Editing an antibody against a cysteine methyltransferase

The surface covered by this antibody Fv was a mostly helical patch rich in glutamate and arginine, bordered by loops with small or nonpolar residues. It belonged to a cysteine methyltransferase from the Terrabacteria group, possibly a single domain of that protein. All structures and binding effects described here were computed, and none has been tested experimentally.

Target sequence: MAEIIDRIRDIPVGSVQTYGDIDPAAPRLVGRVLATTHEGLPWHRVIRANGTIPKGQRQRELLLEEGVPMRGDRVDLDRARA

Starting antibody: VH: EVQLQQSGPELVQPGASVKISCKTSGYTFTIYFLHWVKQSHGKSLEWIGGINPQIGNTSYKQSFKDKATLTVDKSSSTAYMELNSLTSEDSAVYYCATIGLAYWGQGTLVTVSA VL: DILLTQSPAILSVSPGERVSFSCRASQSIGSFLHWFQQRINGSPRLLIEYATNLESGIPSRFSGSGSGTDFTLTINSVESEDIADYYCQQAGQLPKTFGSGTKLEIK

Computed backbone of the complex, before any changes:
Amino acid sequence: MAEIIDRIRDIPVGSVQTYGDIDPAAPRLVGRVLATTHEGLPWHRVIRANGTIPKGQRQRELLLEEGVPMRGDRVDLDRARA
Amino acid sequence: EVQLQQSGPELVQPGASVKISCKTSGYTFTIYFLHWVKQSHGKSLEWIGGINPQIGNTSYKQSFKDKATLTVDKSSSTAYMELNSLTSEDSAVYYCATIGLAYWGQGTLVTVSA
Amino acid sequence: DILLTQSPAILSVSPGERVSFSCRASQSIGSFLHWFQQRINGSPRLLIEYATNLESGIPSRFSGSGSGTDFTLTINSVESEDIADYYCQQAGQLPKTFGSGTKLEIK
């Protein structure tokens, strides 16, 4: 729990990580932490393994503001992965 | 409740500088870009730029790169915009906004006397 | 930079009429368009995000439609409190840009 929170908090501006990057053993737990934590985490920097954006249009807008590389509607993981 | 509280109106002379503040509360200041928007009297809105408070990196509209300087103070959750070399063209209401442009301050009127 | 063209500049209608605001983007922005209301002496207020999504607390008489380059804000039955300027704003790329606005007046 605390290690997942720390890993999310530490994702740099302009970069992303996938759920599996954060916790390879329990990627679903990462989703649960994002849904239930009180802390303001950079939730928008957490994306799916195929580069799709789980939280929709607001997540994409916030990533664009940070200069995250995009490939169409998906994050360009090869360039954006922290 | 997300709140952005801006500093009060400014009356300044041409050629001077002014620094406007935007104090935030109700969300985690360091996560989201804080944006500044200009509205000249009777005219549309112009995005000036934004700053990420975590590391201080900025993005500016090209026309404002030499006019505006954005900074933050993380300890007080406050963003600042400094406008330099003021002319009558800089007379406007200036807004801060965040989480994209979902939440806005009340605006700061800057009047350049000429 | 993406240019947003709003038309008309002024809409003058009677209470209870249906009114539509047009916003056209100079290139496709998908659904990344927001609508704002600004009353006299007020800050911009988010009405519709992502072309069609009504912001919480906004009356249901407001709706948005469109995608790509052509977008519409509609007020189904205008009320006197709707007197304001209305702006579209694109969030598809930086710099963020706004339309020139449409002023809504009541006859």

H: and L: mark the antibody's heavy and light chains, and residues without a prefix belong to the target. Numbering runs sequentially along each chain. Each mutant was made from and compared with the reference, the best design up to that point, and its edits were kept only if it became the new reference.

1. L:A91→L, in CDR-L3, was predicted to weaken binding. The alanine had rested against E61. Leucine may have been too bulky there, but the mutant could not be placed reliably on the target, so the cause remained uncertain.

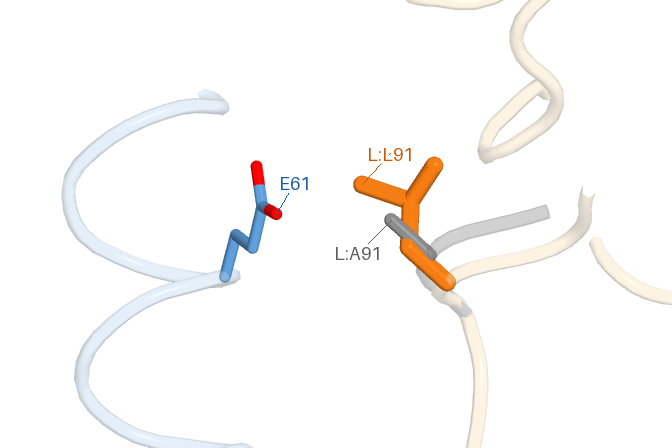
The edit L:A91→L beside E61, with the old side chain in gray, the new one in orange and target residues in blue. These views use one predicted model apiece and draw its polar contacts as dashes; the text counts only contacts that most of the models share.

2. With the framework edit L:E49→Y, the modelled interface deteriorated. The glutamate had formed a salt bridge with R58, which neutral tyrosine cannot reproduce. That loss was a plausible cause, although the mutant's binding orientation was too uncertain to reveal new contacts.

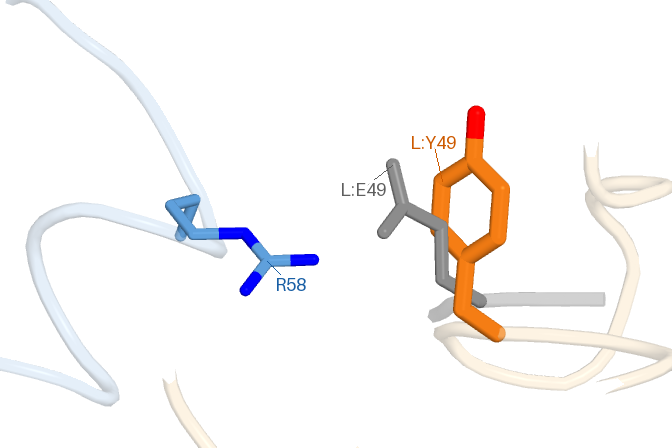
L:E49→Y shown with R58.

3. L:F32→M, in CDR-L1, was predicted to strengthen binding. Phenylalanine had lain against Q57 and R60; methionine touched both and also reached E61, while L:Y50 stopped packing against that glutamate. A flexible chain may have followed these long side chains better than a rigid ring. This mutant became the reference.

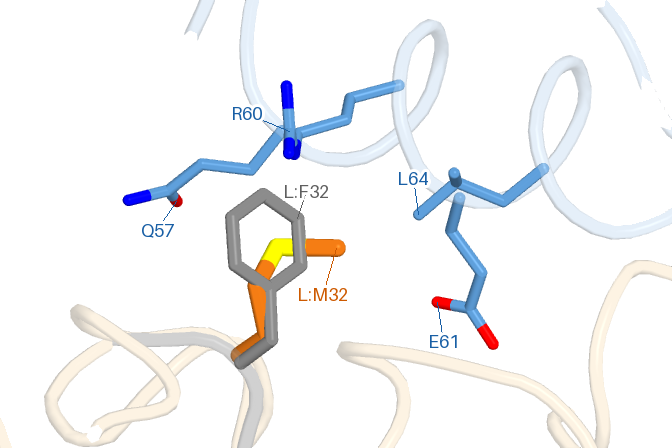
L:F32→M among Q57, R60, E61 and L64.

4. L:L94→T, in CDR-L3, left predicted binding about the same. Leucine had only grazed L64 and E65, and threonine grazed L64 alone. With so little contact, there was probably little to lose. The leucine stayed.

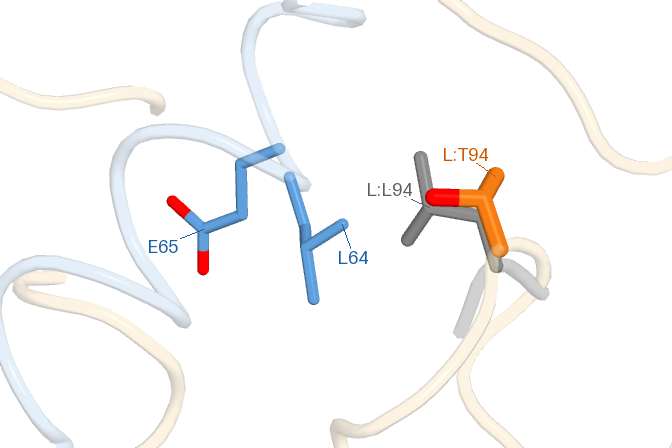
L:L94→T near L64 and E65.

5. Together, H:I31→L in CDR-H1 and H:N52→S in CDR-H2 were predicted to stabilize the complex. Leucine covered the same G40, L41 and P42 loop as isoleucine, while the shorter serine kept only a trace of asparagine's contact with V13. A better nonpolar fit or less crowding could have helped, but neither edit could be credited alone. Both entered the reference.

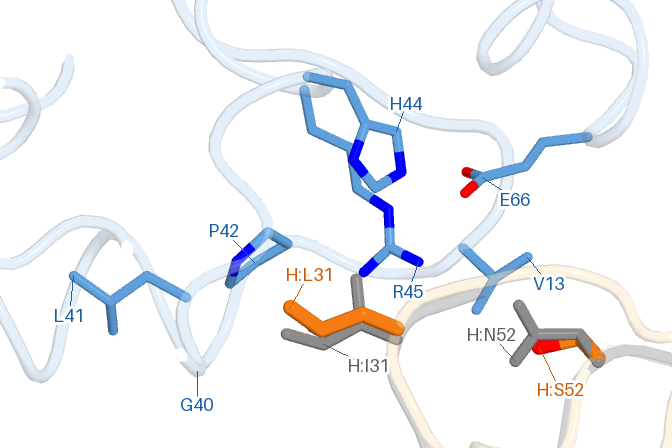
H:I31→L and H:N52→S with surrounding target residues, including V13, G40, L41 and P42.

6. The modelled interface deteriorated when H:Y32→F in CDR-H1 was paired with H:I55→E in CDR-H2. Phenylalanine still touched L62 but lacked tyrosine's hydrogen bond to W43. Glutamate kept the contact with V13, added P12 and hydrogen-bonded to the V13 backbone, and H:F33 also reached V13. These gains apparently did not offset the lost hydroxyl or the cost of placing a charge against nonpolar residues.

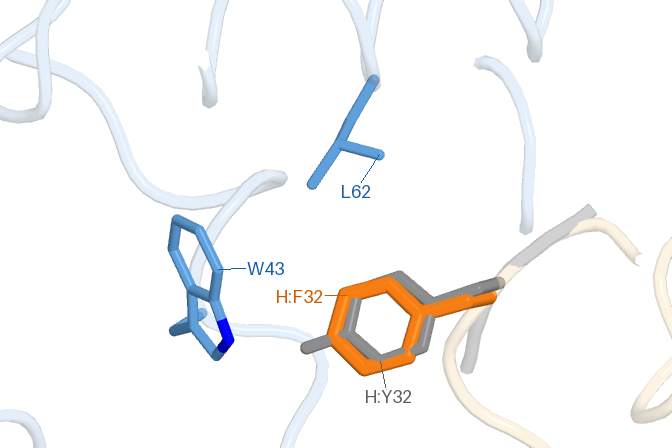
H:Y32→F beside W43 and L62.

7. Combining H:S52→K, H:G100→S in CDR-H3 and L:S31→T in CDR-L1 was predicted to weaken binding. All three replaced marginal contacts with hydrogen bonds: lysine to the E66 backbone, serine to R58 and E65, and threonine to Q57. Lysine also pressed against V13 and E66, and serine against E61. However, H:Y32 lost its bond to W43, suggesting that the additions disturbed the existing fit.

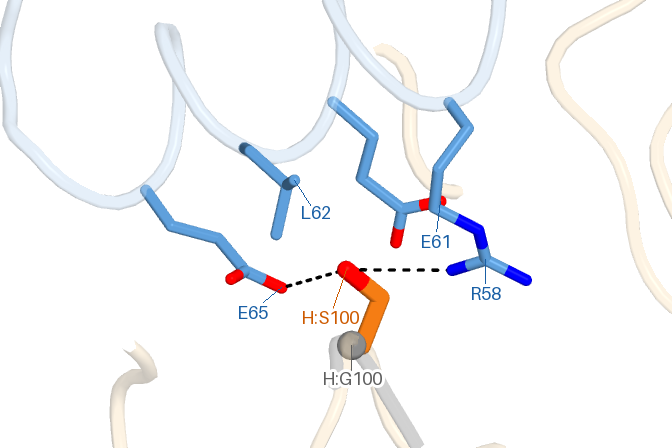
H:G100→S among R58, E61, L62 and E65.

8. H:F33→A in CDR-H1, made with H:G100→S and L:L94→E, was predicted to destabilize the complex greatly. The phenylalanine ring had covered E65 and E66, whereas alanine scarcely reached E65. Serine touched E61 and hydrogen-bonded to E65, but the antibody shifted and H:Y32 lost its bond to W43. The new glutamate stayed at the edge of L64 and E65. Both the missing ring and repulsion between acids could have contributed.

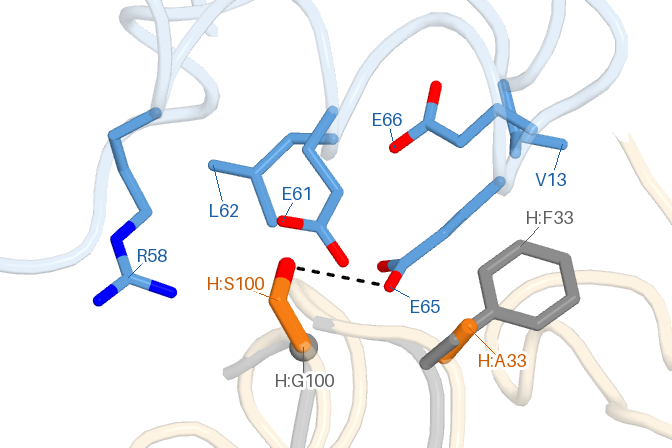
H:G100→S and H:F33→A with nearby target residues, including E61, E65 and E66.

9. H:S52→K with L:S31→T was predicted to weaken binding. Where the serines had made faint contacts, lysine lay against V13 and E66 and threonine hydrogen-bonded to Q57. Elsewhere, H:Q54 lost a hydrogen bond to R45. The pair was thus unfavorable even without the H:G100 edit of mutant 7.

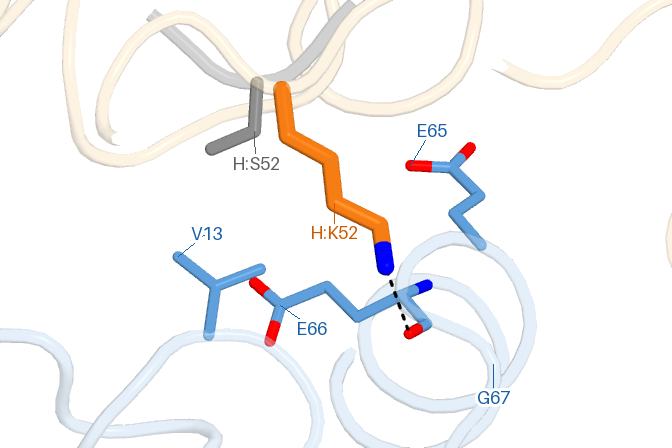
H:S52→K near V13, E65, E66 and G67.

10. For H:S52→K with L:G92→N in CDR-L3, the modelled interface deteriorated. Lysine again met V13 and E66, bonding to the latter's backbone, while H:F33 lost its contact with E66. Asparagine hydrogen-bonded to R60, where glycine had merely skimmed L64. Every mutant with this lysine had lost a contact elsewhere, hinting at crowding, though lysine was never tested alone.

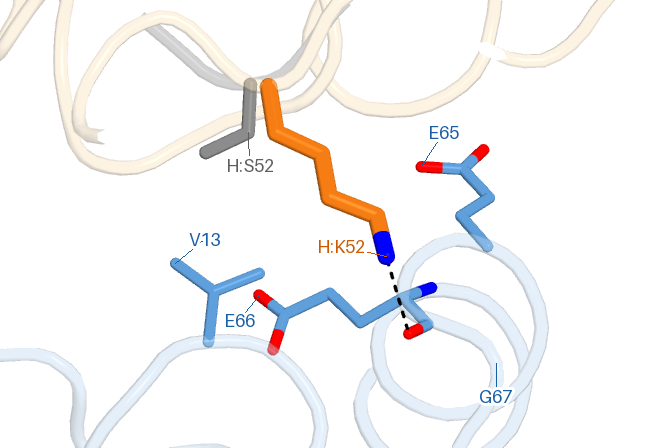
H:S52→K shown with V13, E65, E66 and G67.

11. H:T28→V and H:Y32→L in CDR-H1, together with H:I99→A in CDR-H3, were predicted to weaken binding sharply. Valine sat more firmly against G40 than threonine had. Leucine retained L62 but could not bond to W43, and with alanine the backbone hydrogen bond from H:I99 to R58 disappeared. Those polar losses probably outweighed the added packing.

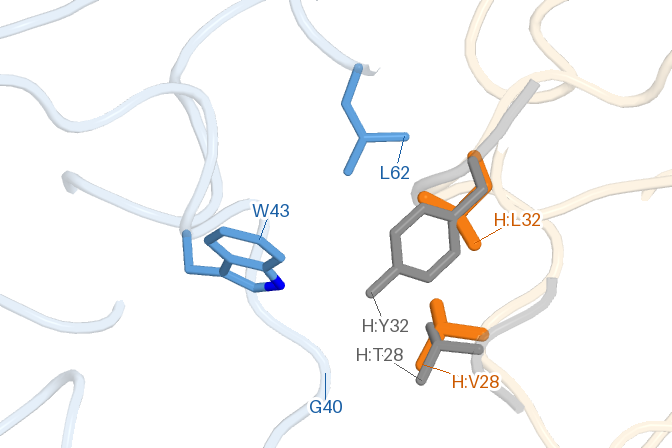
H:Y32→L and H:T28→V with G40, W43 and L62.

12. The modelled interface deteriorated markedly with H:I99→L, L:H34→N in CDR-L1 and L:L94→F. Leucine only brushed R58 and L62, losing the backbone bond to R58, and the shorter asparagine lost histidine's hydrogen bond to E61. Phenylalanine made fuller contact with E65, but the antibody moved on the target. The lost bonds may have been holding it in register.

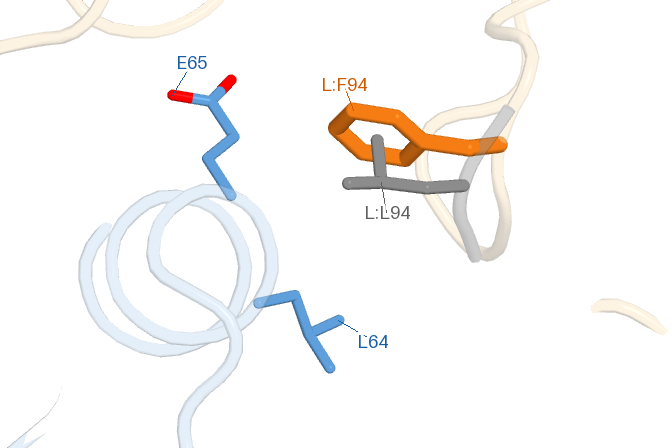
L:L94→F beside L64 and E65.

13. On its own, H:Y32→F was predicted to destabilize the complex. The ring kept L62 and also touched H44, but the hydrogen bond to W43 was gone. Because the two side chains differ only by a hydroxyl, this was the clearest evidence that the bond mattered.

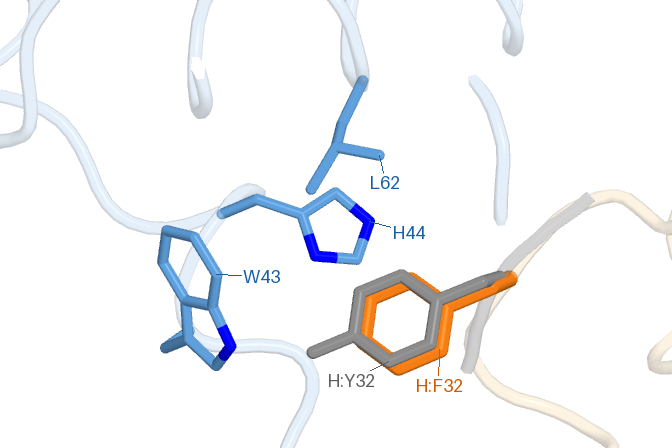
H:Y32→F among W43, H44 and L62.

14. H:L31→R with H:I99→W was predicted to weaken binding. Arginine preserved leucine's contacts with G40, L41 and P42 and added a hydrogen bond to the G40 backbone. Tryptophan kept the backbone bond to R58 and leaned against both R58 and W43. The contacts did not explain this result, though burying a charge against a nonpolar loop can be costly.

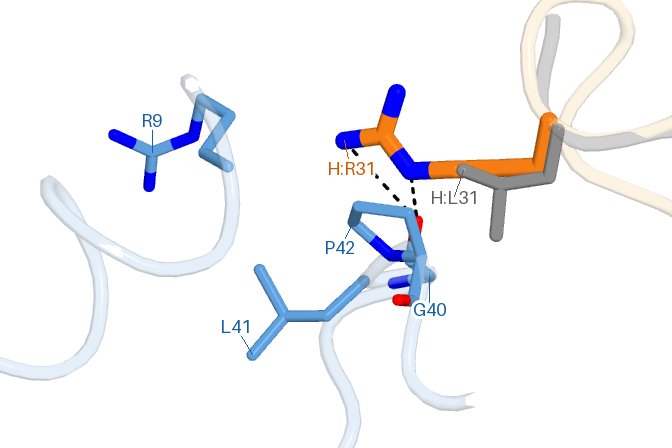
H:L31→R with R9, G40, L41 and P42.

15. With H:T28→S, H:I55→T and L:Y50→S in CDR-L2, the modelled interface improved. The heavy-chain replacements behaved like their predecessors, serine grazing G40 and threonine resting on V13. L:S50 kept Q57 but gave up tyrosine's contact with R58 and hydrogen bond to E61, and H:Q54 lost its bond to R45. Meanwhile L:E49 gained packing against R58, so removing the ring may have let that salt bridge settle. No single edit could be credited, and all three joined the reference.

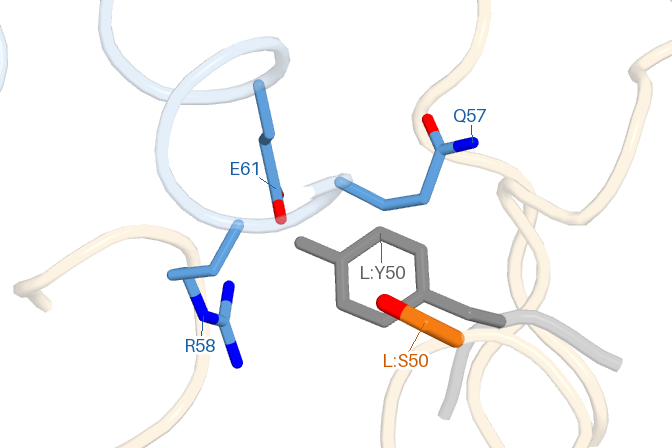
L:Y50→S beside Q57, R58 and E61.

16. L:A91→G was predicted to destabilize the complex. Without alanine's methyl group, the contact with E61 became faint, as was that with L64, and L:M32 lost touch with R60. Taken with mutant 1, this suggested a space that suited a small side chain better than a large one or none.

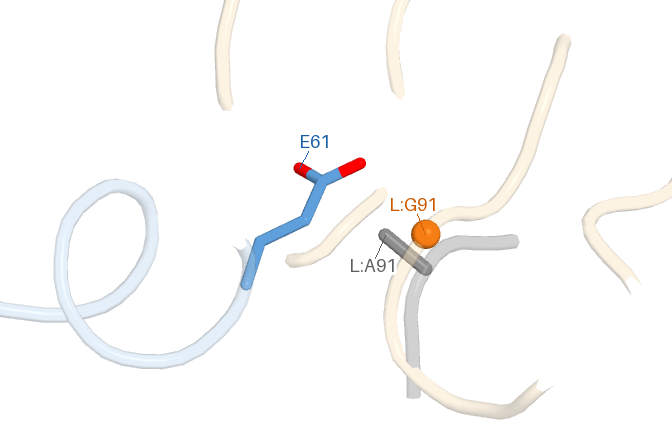
L:A91→G next to E61.

17. The modelled interface was essentially unchanged by L:L94→I. Isoleucine skimmed L64 and lost leucine's faint contact with E65. As with threonine, this peripheral position seemed indifferent to a modest change, and leucine was retained.

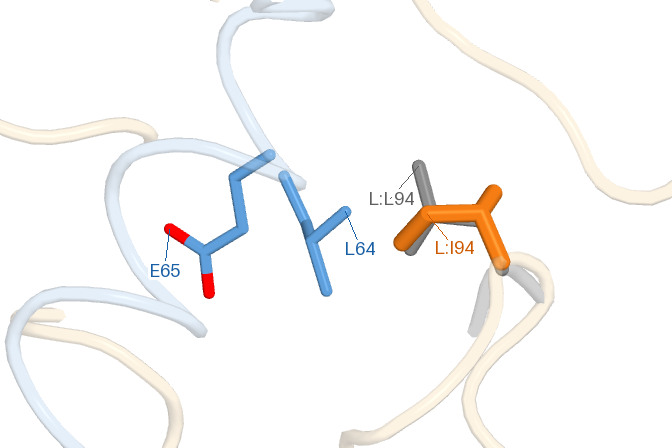
L:L94→I near L64 and E65.

18. H:L101→V in CDR-H3, combined with L:S31→A and L:E49→L, was predicted to weaken binding severely. Valine lost a light touch on R58 but still grazed E61, and alanine, like serine, hardly reached Q57. L:L49 lay against R58 but could not form glutamate's salt bridge. That loss was the likeliest cause, in keeping with mutant 2, although the other edits may have contributed.

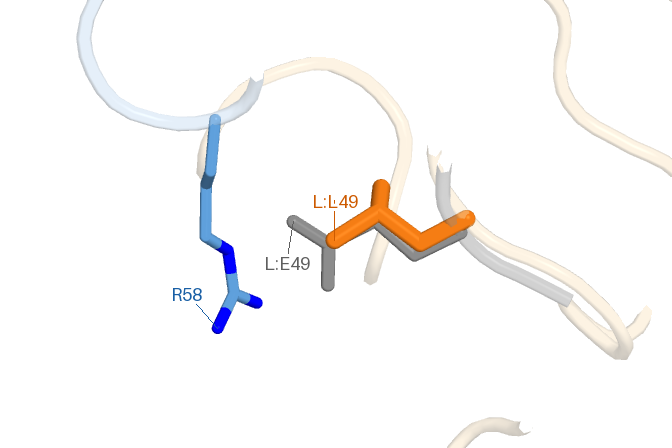
L:E49→L beside R58.

The best design overall was mutant 15, which carried H:T28→S, H:I31→L, H:N52→S, H:I55→T, L:F32→M and L:Y50→S. It was predicted to bind far more strongly than the starting antibody, and its interface was modelled with confidence.

Final antibody: VH: EVQLQQSGPELVQPGASVKISCKTSGYSFTLYFLHWVKQSHGKSLEWIGGISPQTGNTSYKQSFKDKATLTVDKSSSTAYMELNSLTSEDSAVYYCATIGLAYWGQGTLVTVSA VL: DILLTQSPAILSVSPGERVSFSCRASQSIGSMLHWFQQRINGSPRLLIESATNLESGIPSRFSGSGSGTDFTLTINSVESEDIADYYCQQAGQLPKTFGSGTKLEIK

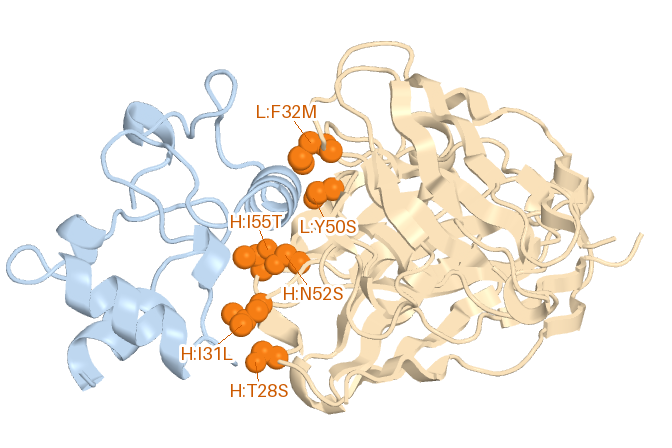
The final complex, with the target in pale blue, the antibody in pale orange and side chains that differ from the start as orange spheres.

Against this target, the predictions favored complementary partners for the charged helical residues: an acid at L:49 for R58, and the histidine at L:34 for E61. The final model also used L:K96 for salt bridges to E61 and E65, and H:H35 for a hydrogen bond to E65, though neither was edited. Tyrosine was favored at H:32 for its bond to W43, flexible methionine at L:32 across Q57, R60 and E61, and alanine at L:91 against E61.

Evidence from combined edits, which was less direct, favored leucine at H:31 over the G40–P42 loop, an aromatic ring at H:33 over E65 and E66, and isoleucine at H:99 and glycine at H:100 near R58. It also favored small polar residues at H:52, H:55 and L:50. The predictions argued against removing the R58 salt bridge or the W43 hydrogen bond, and against combinations that put charged side chains beside V13 or the G40–P42 loop. Extra hydrogen bonds repeatedly failed to improve predicted binding, especially when established contacts were lost along the way.